The target is a TusA family sulfurtransferase from Actinomycetes.

Target sequence: MPVRPTAEDTPPPAVVVDAGGEPWERVEPLLTRRVEALPRASVLELLATGPGVHTALPGWCAARGHALSAGPRNGAASVFRIAKNTLPAVPSPPEM

Starting nanobody, numbered sequentially along the chain: QVQLVESGGGLVQPGGSLRLSCAASGFAISENEMYWVRQAPGKGPEWLSHMSFDGKYIKYTDSVKGRFTISRDNAKNTLYLQMNSLKPDDTAVYYCVAIIIDYYAREYWGQGTQVTVSS

Modelled complex:
């Protein structure tokens, strides 16, 4: 049987990374490497419950222009979806 | 159906205040990236403020920093923008924007609410 069966009425995510309970310090380098390998606009699903992940991930994504969604919060969120380089560019018109 | 409905706009004198609301349905604002964006006549969209899904990472563009405050009420599934010390240059249509990721990242925009700052 497949390890990660896909629901028939939804498309699967492009890449799934299961970090388990690893702390943010160990998750971040793995995430950087895996996201770097993705095409632009691709989605990575991160499964992570470890300390620091929920807190650090929003800033990490924002700094890199990645969009981020999370699943329902039951204490610590365990599923995150990251879309590579999909945040809109902020316009910087000249000051008049 | 994802829907965002802004309200609270209007006519206000310079130096005044307004509080905008964005009622969301079809998704949870506590699970997604939320933004306020404005578009003044003859200009491109300006992305004013960003709130992360957990509400703890917040950014403002320089032109509104210190005057505008993004907040939310998760129980009401509603995002807010408190606008103080309003200037004529703040005149614009204000939009609430959600970025929601299922198979793709998609931007969802409300219809906007007009804010006019004039003597």
């Amino acid at each position: 049987m497949p390890v990660r069966p896909t629901a028939e009425d939804t498309p699967p995510p492009a890449v799934v990374v299961d970090a388990g309970g690893e702390p943010w310090e160990r998750v971040e380098p793995l995430l950087t490497r895996r996201v770097e390998a993705l095409p632009r606009a691709s989605v990575l699903e991160l499964l992570a419950t470890g300390p620091g992940v929920h807190t650090a991930l929003p800033g990490w994504c924002a700094a890199r222009g990645h969009a981020l969604s999370a699943g329902p919060r039951n204490g610590a969120a365990s599923v995150f979806r990251i879309a590579k380089n999909t945040l809109p560019a902020v316009p910087s018109p000249p000051e008049m | 159906q994802v829907q965002l409905v802004e309200s609270g706009g209007g006519l206000v004198q310079p130096g005044g205040s307004l509080r905008l609301s964005c009622a969301a349905s079809g998704f949870a604002i506590s699970e997604n990236e939320m933004y306020w964006v404005r578009q003044a006549p003859g200009k491109g969209p300006e992305w004013l403020s960003h709130m992360s899904f957990d509400g703890k990472y917040i950014k403002y563009t320089d032109s509104v920093k210190g005057r505008f405050t993004i907040s939310r009420d998760n129980a009401k599934n509603t995002l807010y923008l408190q606008m103080n010390s309003l200037k004529p240059d703040d005149t614009a249509v204000y939009y609430c924007v959600a970025i929601i990721i299922d198979y793709y990242a998609r931007e969802y925009w409300g219809q906007g609410t007009q804010v006019t700052v004039s003597s």

All structures and binding effects described here are computed predictions, not measurements.

## Variant 1

What does F53H/D102T do to the nanobody's affinity for the target?

It reduces predicted affinity, so the starting design remains the template, the best design so far. In the binder's CDR2, Phe53 rests against target His54, Pro58, Leu68, Ala70 and Phe80, while CDR3 Asp102 only grazes target Val43 and Arg81. The variant cannot be placed reliably. Polar histidine may suit that mostly hydrophobic patch poorly, though either mutation could be responsible.

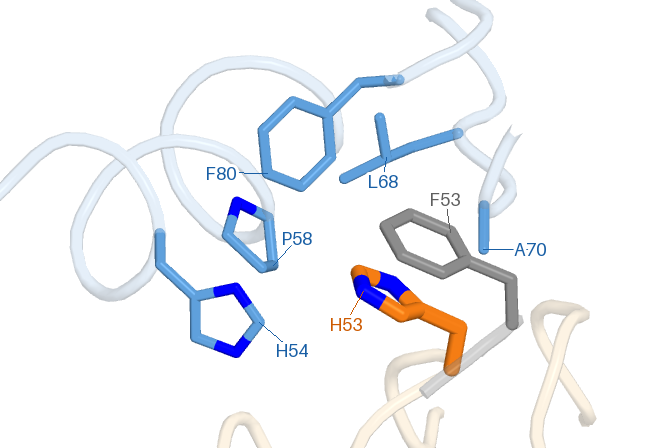
F53H, with the old side chain in gray, the new one in orange, and target His54, Pro58, Leu68, Ala70 and Phe80 in blue. In every panel, a dashed line is a polar contact in that particular model; the discussion ignores those that don't recur across predictions.

## Variant 2

In which direction does Y35T shift affinity?

Neither; predicted affinity is about the same, and the template stays. CDR1 Tyr35 touches target Leu87, which the shorter threonine no longer holds. New contacts may compensate, including a hydrogen bond from binder Glu33 to the backbone of target Leu68.

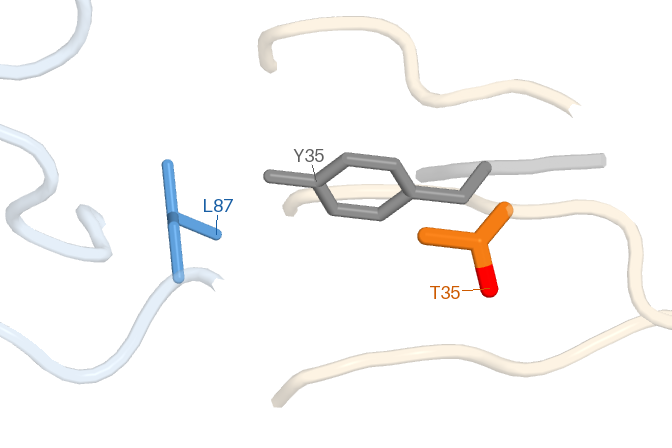
Y35T beside target Leu87.

## Variant 3

Should I101V go into the affinity-maturation round?

Yes; it is predicted to boost binding and joins the template. Like isoleucine, valine at this CDR3 position nestles among target Val43, Ala67, Leu68, Ser69, Arg81 and Ala83, but it adds a backbone hydrogen bond to Ser69. Losing one carbon while staying beta-branched may let the loop settle closer.

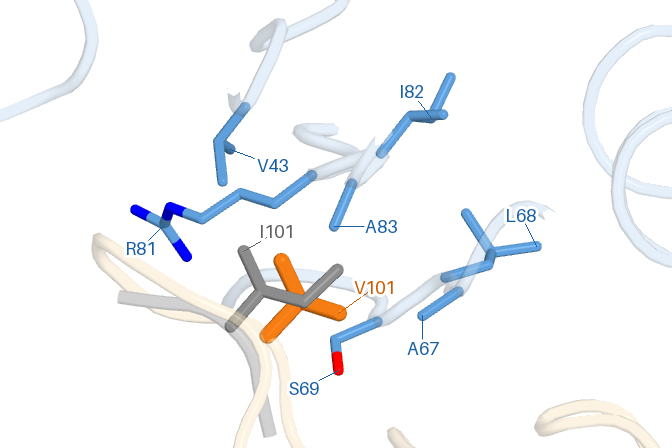
I101V among target Val43, Ala67, Leu68, Ser69, Arg81 and Ala83.

## Variant 4

What does I99N do to affinity?

It leaves predicted affinity about where it was and is not kept. CDR3 Ile99 touches target Pro88, whereas asparagine touches Leu87 in a shifted pose. Binder Trp47 loses target Pro88, while binder Val37 and Trp109 gain target Pro91, so gains and losses may cancel.

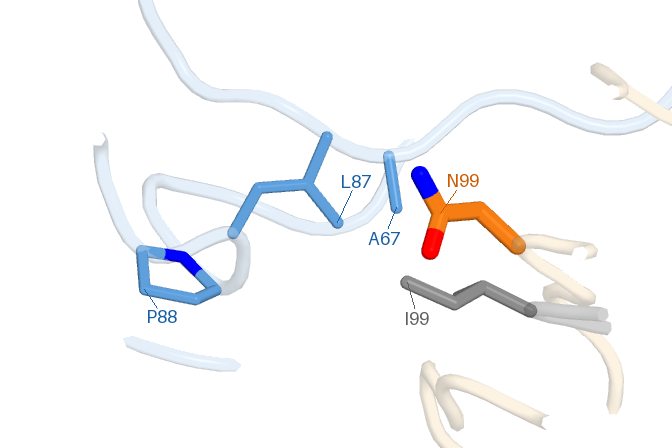
I99N near target Ala67, Leu87 and Pro88.

## Variant 5

Which way does F53G/V101G move affinity?

Downward; predicted affinity drops sharply, and the template stands. Glycine removes the binder side chains that cover the target's Pro58/Phe80 and Val43/Ala83 patches, and no dependable pose remains. Lost hydrophobic packing and floppier loops are plausible causes, with each mutation's share unknown.

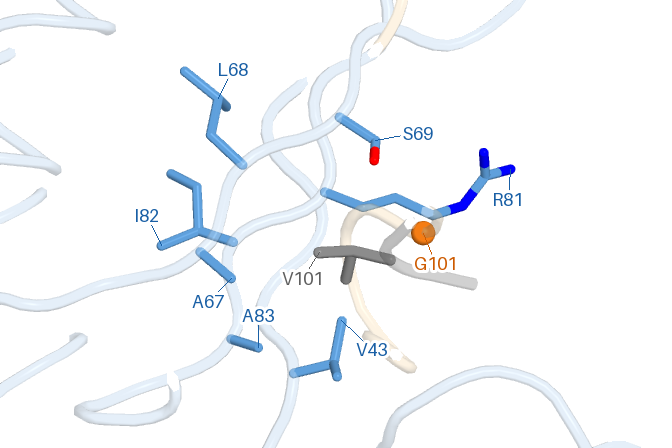
V101G laid onto the template's pose, with target Val43, Ala67, Ser69 and Ala83.

## Variant 6

Does E31L/K56I belong in the maturation round?

Yes; modelled binding improves, and both mutations enter the template. CDR1 Leu31 keeps glutamate's backbone-to-backbone hydrogen bond with target Ala70 and extends its packing to Gly71 and Pro72. An uncharged side chain may suit this nonpolar stretch better. CDR2 position 56 has no stable contact before or after, but its contribution cannot be excluded.

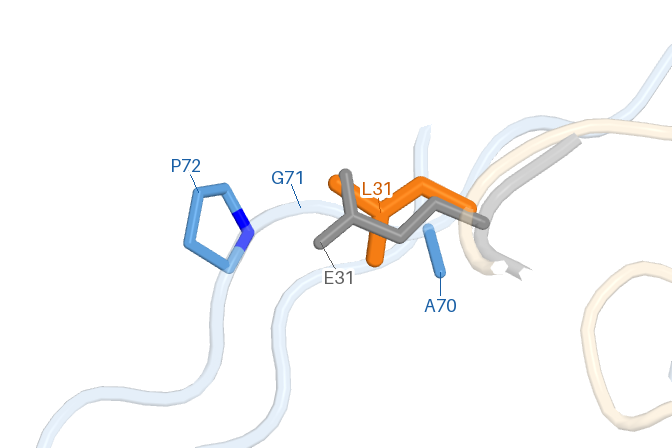
E31L beside target Ala70, Gly71 and Pro72.

## Variant 7

What happens to affinity with L31F/V101P?

It falls steeply in the prediction, and the pair is dropped. Binder Leu31 and Val101 make backbone hydrogen bonds to target Ala70 and Ser69 respectively, but the variant has no trustworthy placement. Proline lacks an amide hydrogen and constrains the loop, while phenylalanine adds bulk; either might spoil the fit.

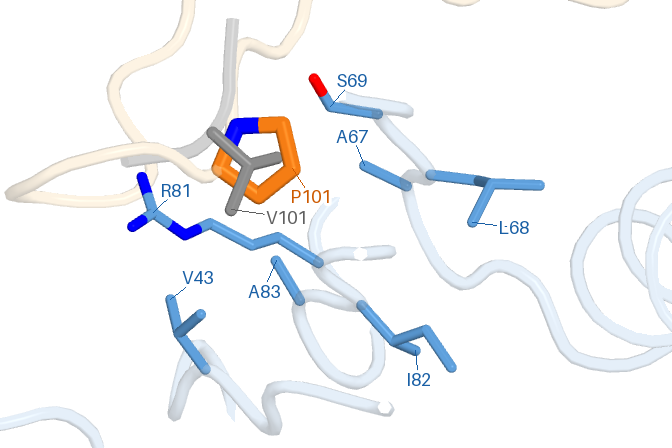
V101P with target Val43, Leu68, Ser69 and Arg81.

## Variant 8

In which direction does N32Y shift affinity?

Downward, by a large predicted margin, so the template keeps Asn32. This CDR1 residue hydrogen-bonds to target Ser69, which binder Val101 also engages. With tyrosine the pose becomes uncertain, suggesting that a large ring cannot replace the compact amide.

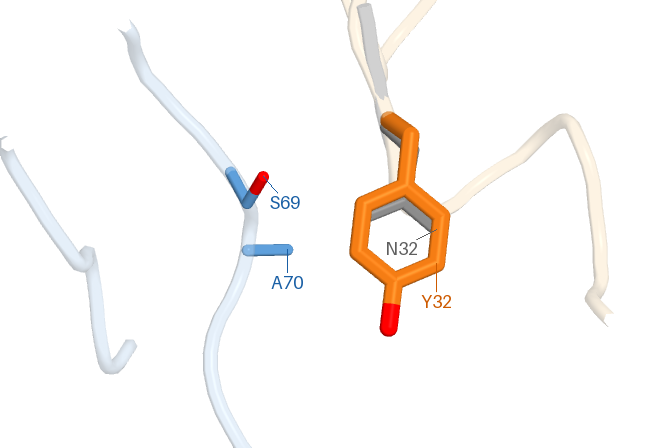
N32Y beside target Ser69 and Ala70.

## Variant 9

Should V101L/R106K be carried forward?

No; it is predicted to undermine binding severely. Binder Leu101 loses target Val43 and picks up Ile82, and the pose shifts. The hydrogen bonds from binder positions 101 and 32 to target Ser69 disappear, as does that from CDR3 Arg106 to target Thr6. Leucine branches farther from the backbone than valine and may fit badly, although its effect is not isolated.

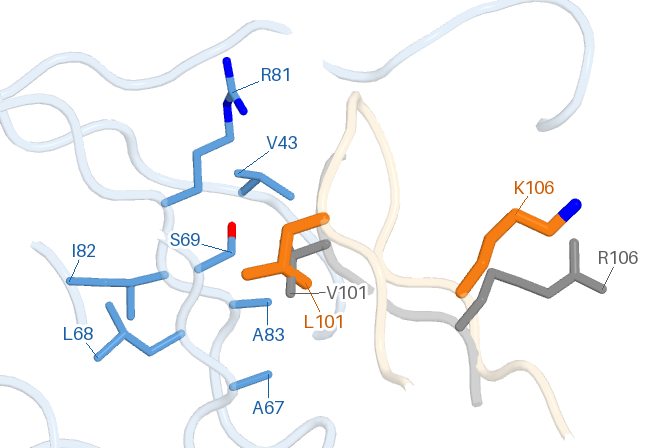
V101L/R106K with target Val43, Ser69, Arg81 and Ile82.

## Variant 10

What does F53L do to affinity?

It raises predicted affinity, giving a new template. Binder Leu53 gives up target His54 but retains Pro58, Leu68, Ala70 and Phe80. Binder Ile56 now reaches target His54, and binder Glu33 hydrogen-bonds to the backbone of target Leu68. A smaller hydrophobic group apparently fills the patch while letting other residues approach.

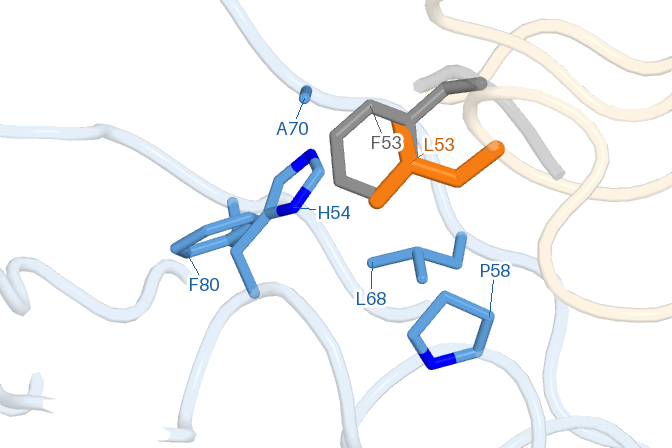
F53L among target His54, Pro58, Leu68, Ala70 and Phe80.

## Variant 11

Which way does N32Q/V101D move affinity?

Downward; computed affinity drops greatly, and the template is unchanged. Binder Asn32 and Val101 both hold target Ser69, whereas the variant finds no convincing pose. Glutamine may be too long for that hydrogen bond, and aspartate may bury a charge beside target Val43 and Ala83.

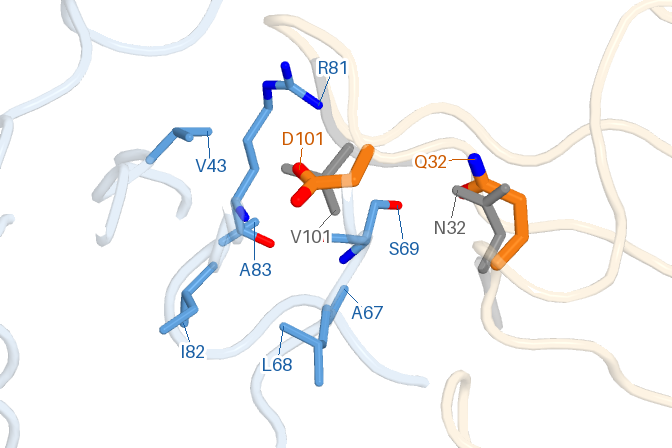
N32Q/V101D laid onto the template's pose, with target Val43, Ser69, Arg81 and Ala83.

## Variant 12

Should I56G/Y103P go into the maturation round?

It is optional; predicted binding is essentially unaffected, and the template stays. Glycine gives up the packing of binder Ile56 on target His54, Thr55 and Pro58, and CDR3 Pro103 loses tyrosine's light touch on target Pro11 and Pro12. A new backbone hydrogen bond from binder Val101 to target Arg81 may offset these losses.

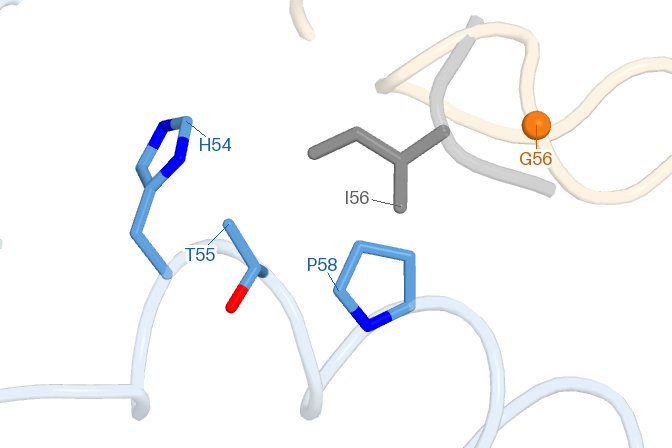
I56G beside target His54, Thr55 and Pro58.

## Variant 13

What does Y35I/V101L do to affinity?

It greatly reduces predicted affinity and is discarded. Binder Ile35 keeps target Leu87 but loses Val90 and Pro88, including tyrosine's hydrogen bond to the Pro88 backbone. Binder Leu101 again trades target Val43 for Ile82 in a shifted pose, this time keeping its Ser69 bond. The repeat casts suspicion on leucine without clearing Ile35.

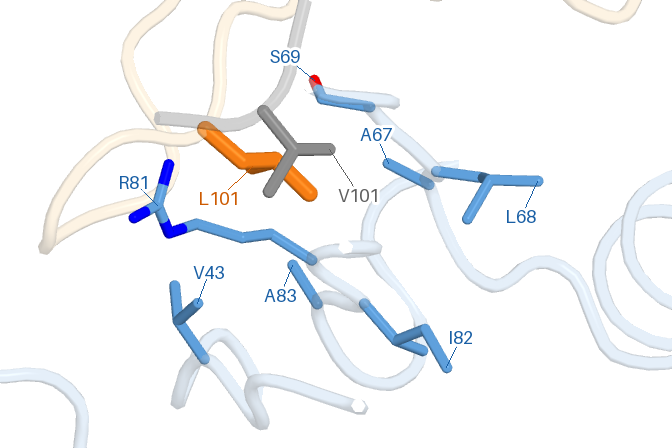
V101L among target Val43, Ser69, Ile82 and Ala83.

## Variant 14

In which direction does D102G shift affinity?

Neither; affinity is expected to stay about level, and the template retains Asp102. Aspartate and glycine both merely brush target Val43 and Arg81, so this side chain seems to contribute little here.

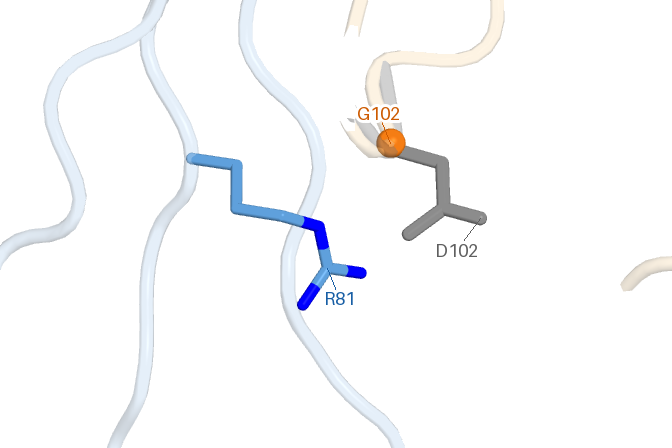
D102G beside target Arg81.

## Variant 15

Does N32S belong in the maturation round?

No; modelled binding is far weaker. Binder Asn32 hydrogen-bonds to target Ser69, and with serine the complex cannot be modelled confidently. Serine is polar but may be too short. Taken with tyrosine, this suggests that asparagine's particular reach and geometry matter.

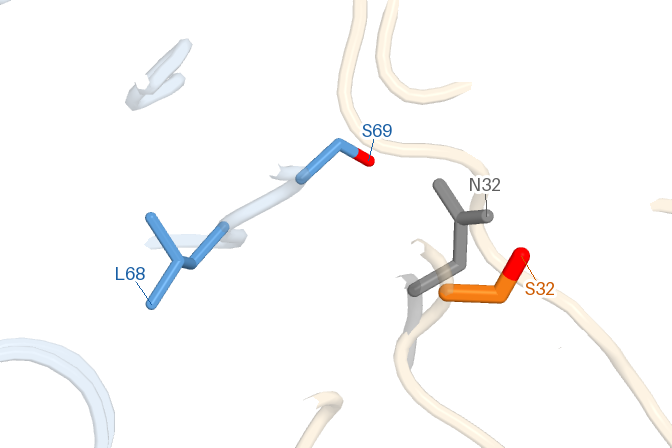
N32S laid onto the template's pose, with target Leu68 and Ser69.

## Variant 16

What happens to affinity with R106M?

Predicted affinity hardly changes, so the template stands. Binder Arg106 has no persistent contact in this template, and methionine only skims target Val3. Binder His50 gains contact with target Leu87, without evident benefit.

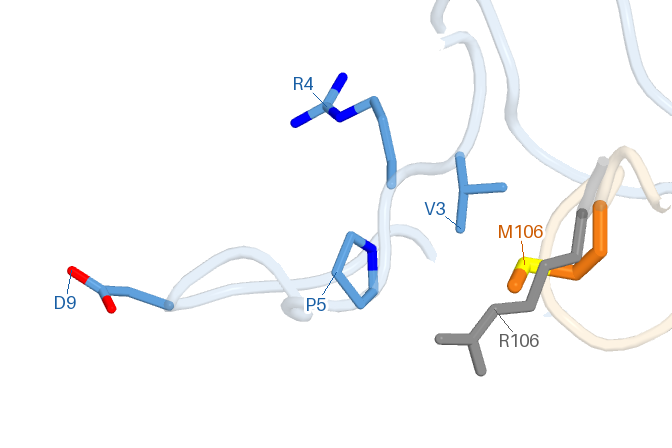
R106M near target Val3, Arg4, Pro5 and Asp9.

## Variant 17

Which way does Y35F/R106E move affinity?

Upward; predicted affinity rises, and the variant becomes the template. Binder Phe35 loses the hydrogen bond to the target's Pro88 backbone but still lies against nonpolar Leu87, Pro88 and Val90. Binder Glu106, like arginine, makes no lasting contact. Elsewhere, binder Asp102 gains a salt bridge with target Arg81, and binder His50 meets target Leu87. These changes may help, but the contacts do not reveal which mutation is responsible.

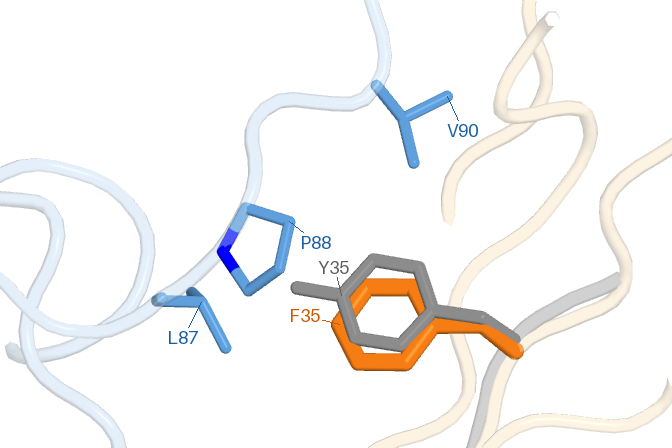
Y35F beside target Leu87, Pro88 and Val90.

## What the target favors

The best design carries E31L/Y35F/F53L/K56I/I101V/R106E. It has a confidently modelled interface and is predicted to bind far better than the starting nanobody.

Final sequence: QVQLVESGGGLVQPGGSLRLSCAASGFAISLNEMFWVRQAPGKGPEWLSHMSLDGIYIKYTDSVKGRFTISRDNAKNTLYLQMNSLKPDDTAVYYCVAIIVDYYAEEYWGQGTQVTVSS

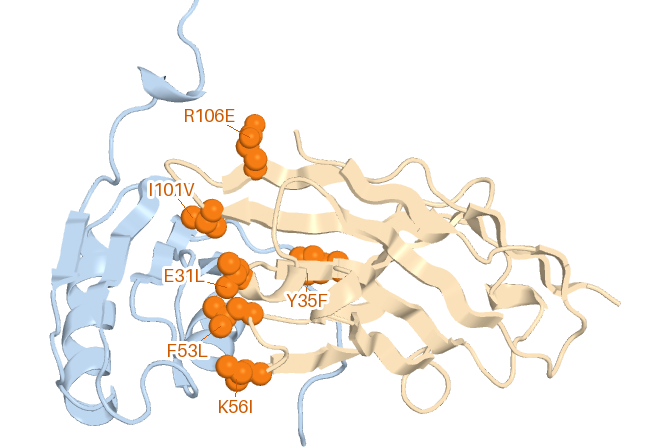
The whole final complex, with the target in pale blue, the binder in pale orange, and side chains that differ from the start as orange spheres.

The predictions favor a binder that grips the target's Ala67 to Ala70 strand with hydrogen bonds, made by the backbone at binder positions 31 and 101 and by Asn32 and Glu33. Around these, they favor hydrophobic side chains of modest size: valine at 101 against target Val43 and Ala83, and leucine at 53 against target Pro58, Leu68 and Phe80. Binder Leu31 and Phe35 add nonpolar packing, although each improves the prediction only as part of a pair. Binder positions 56, 99, 102, 103 and 106 appear more tolerant.

The clearest thing to avoid is replacing binder Asn32. Designs with glycine, proline, aspartate or leucine at 101, or histidine or glycine at 53, also have weaker predicted binding, though that evidence comes entirely from paired mutations.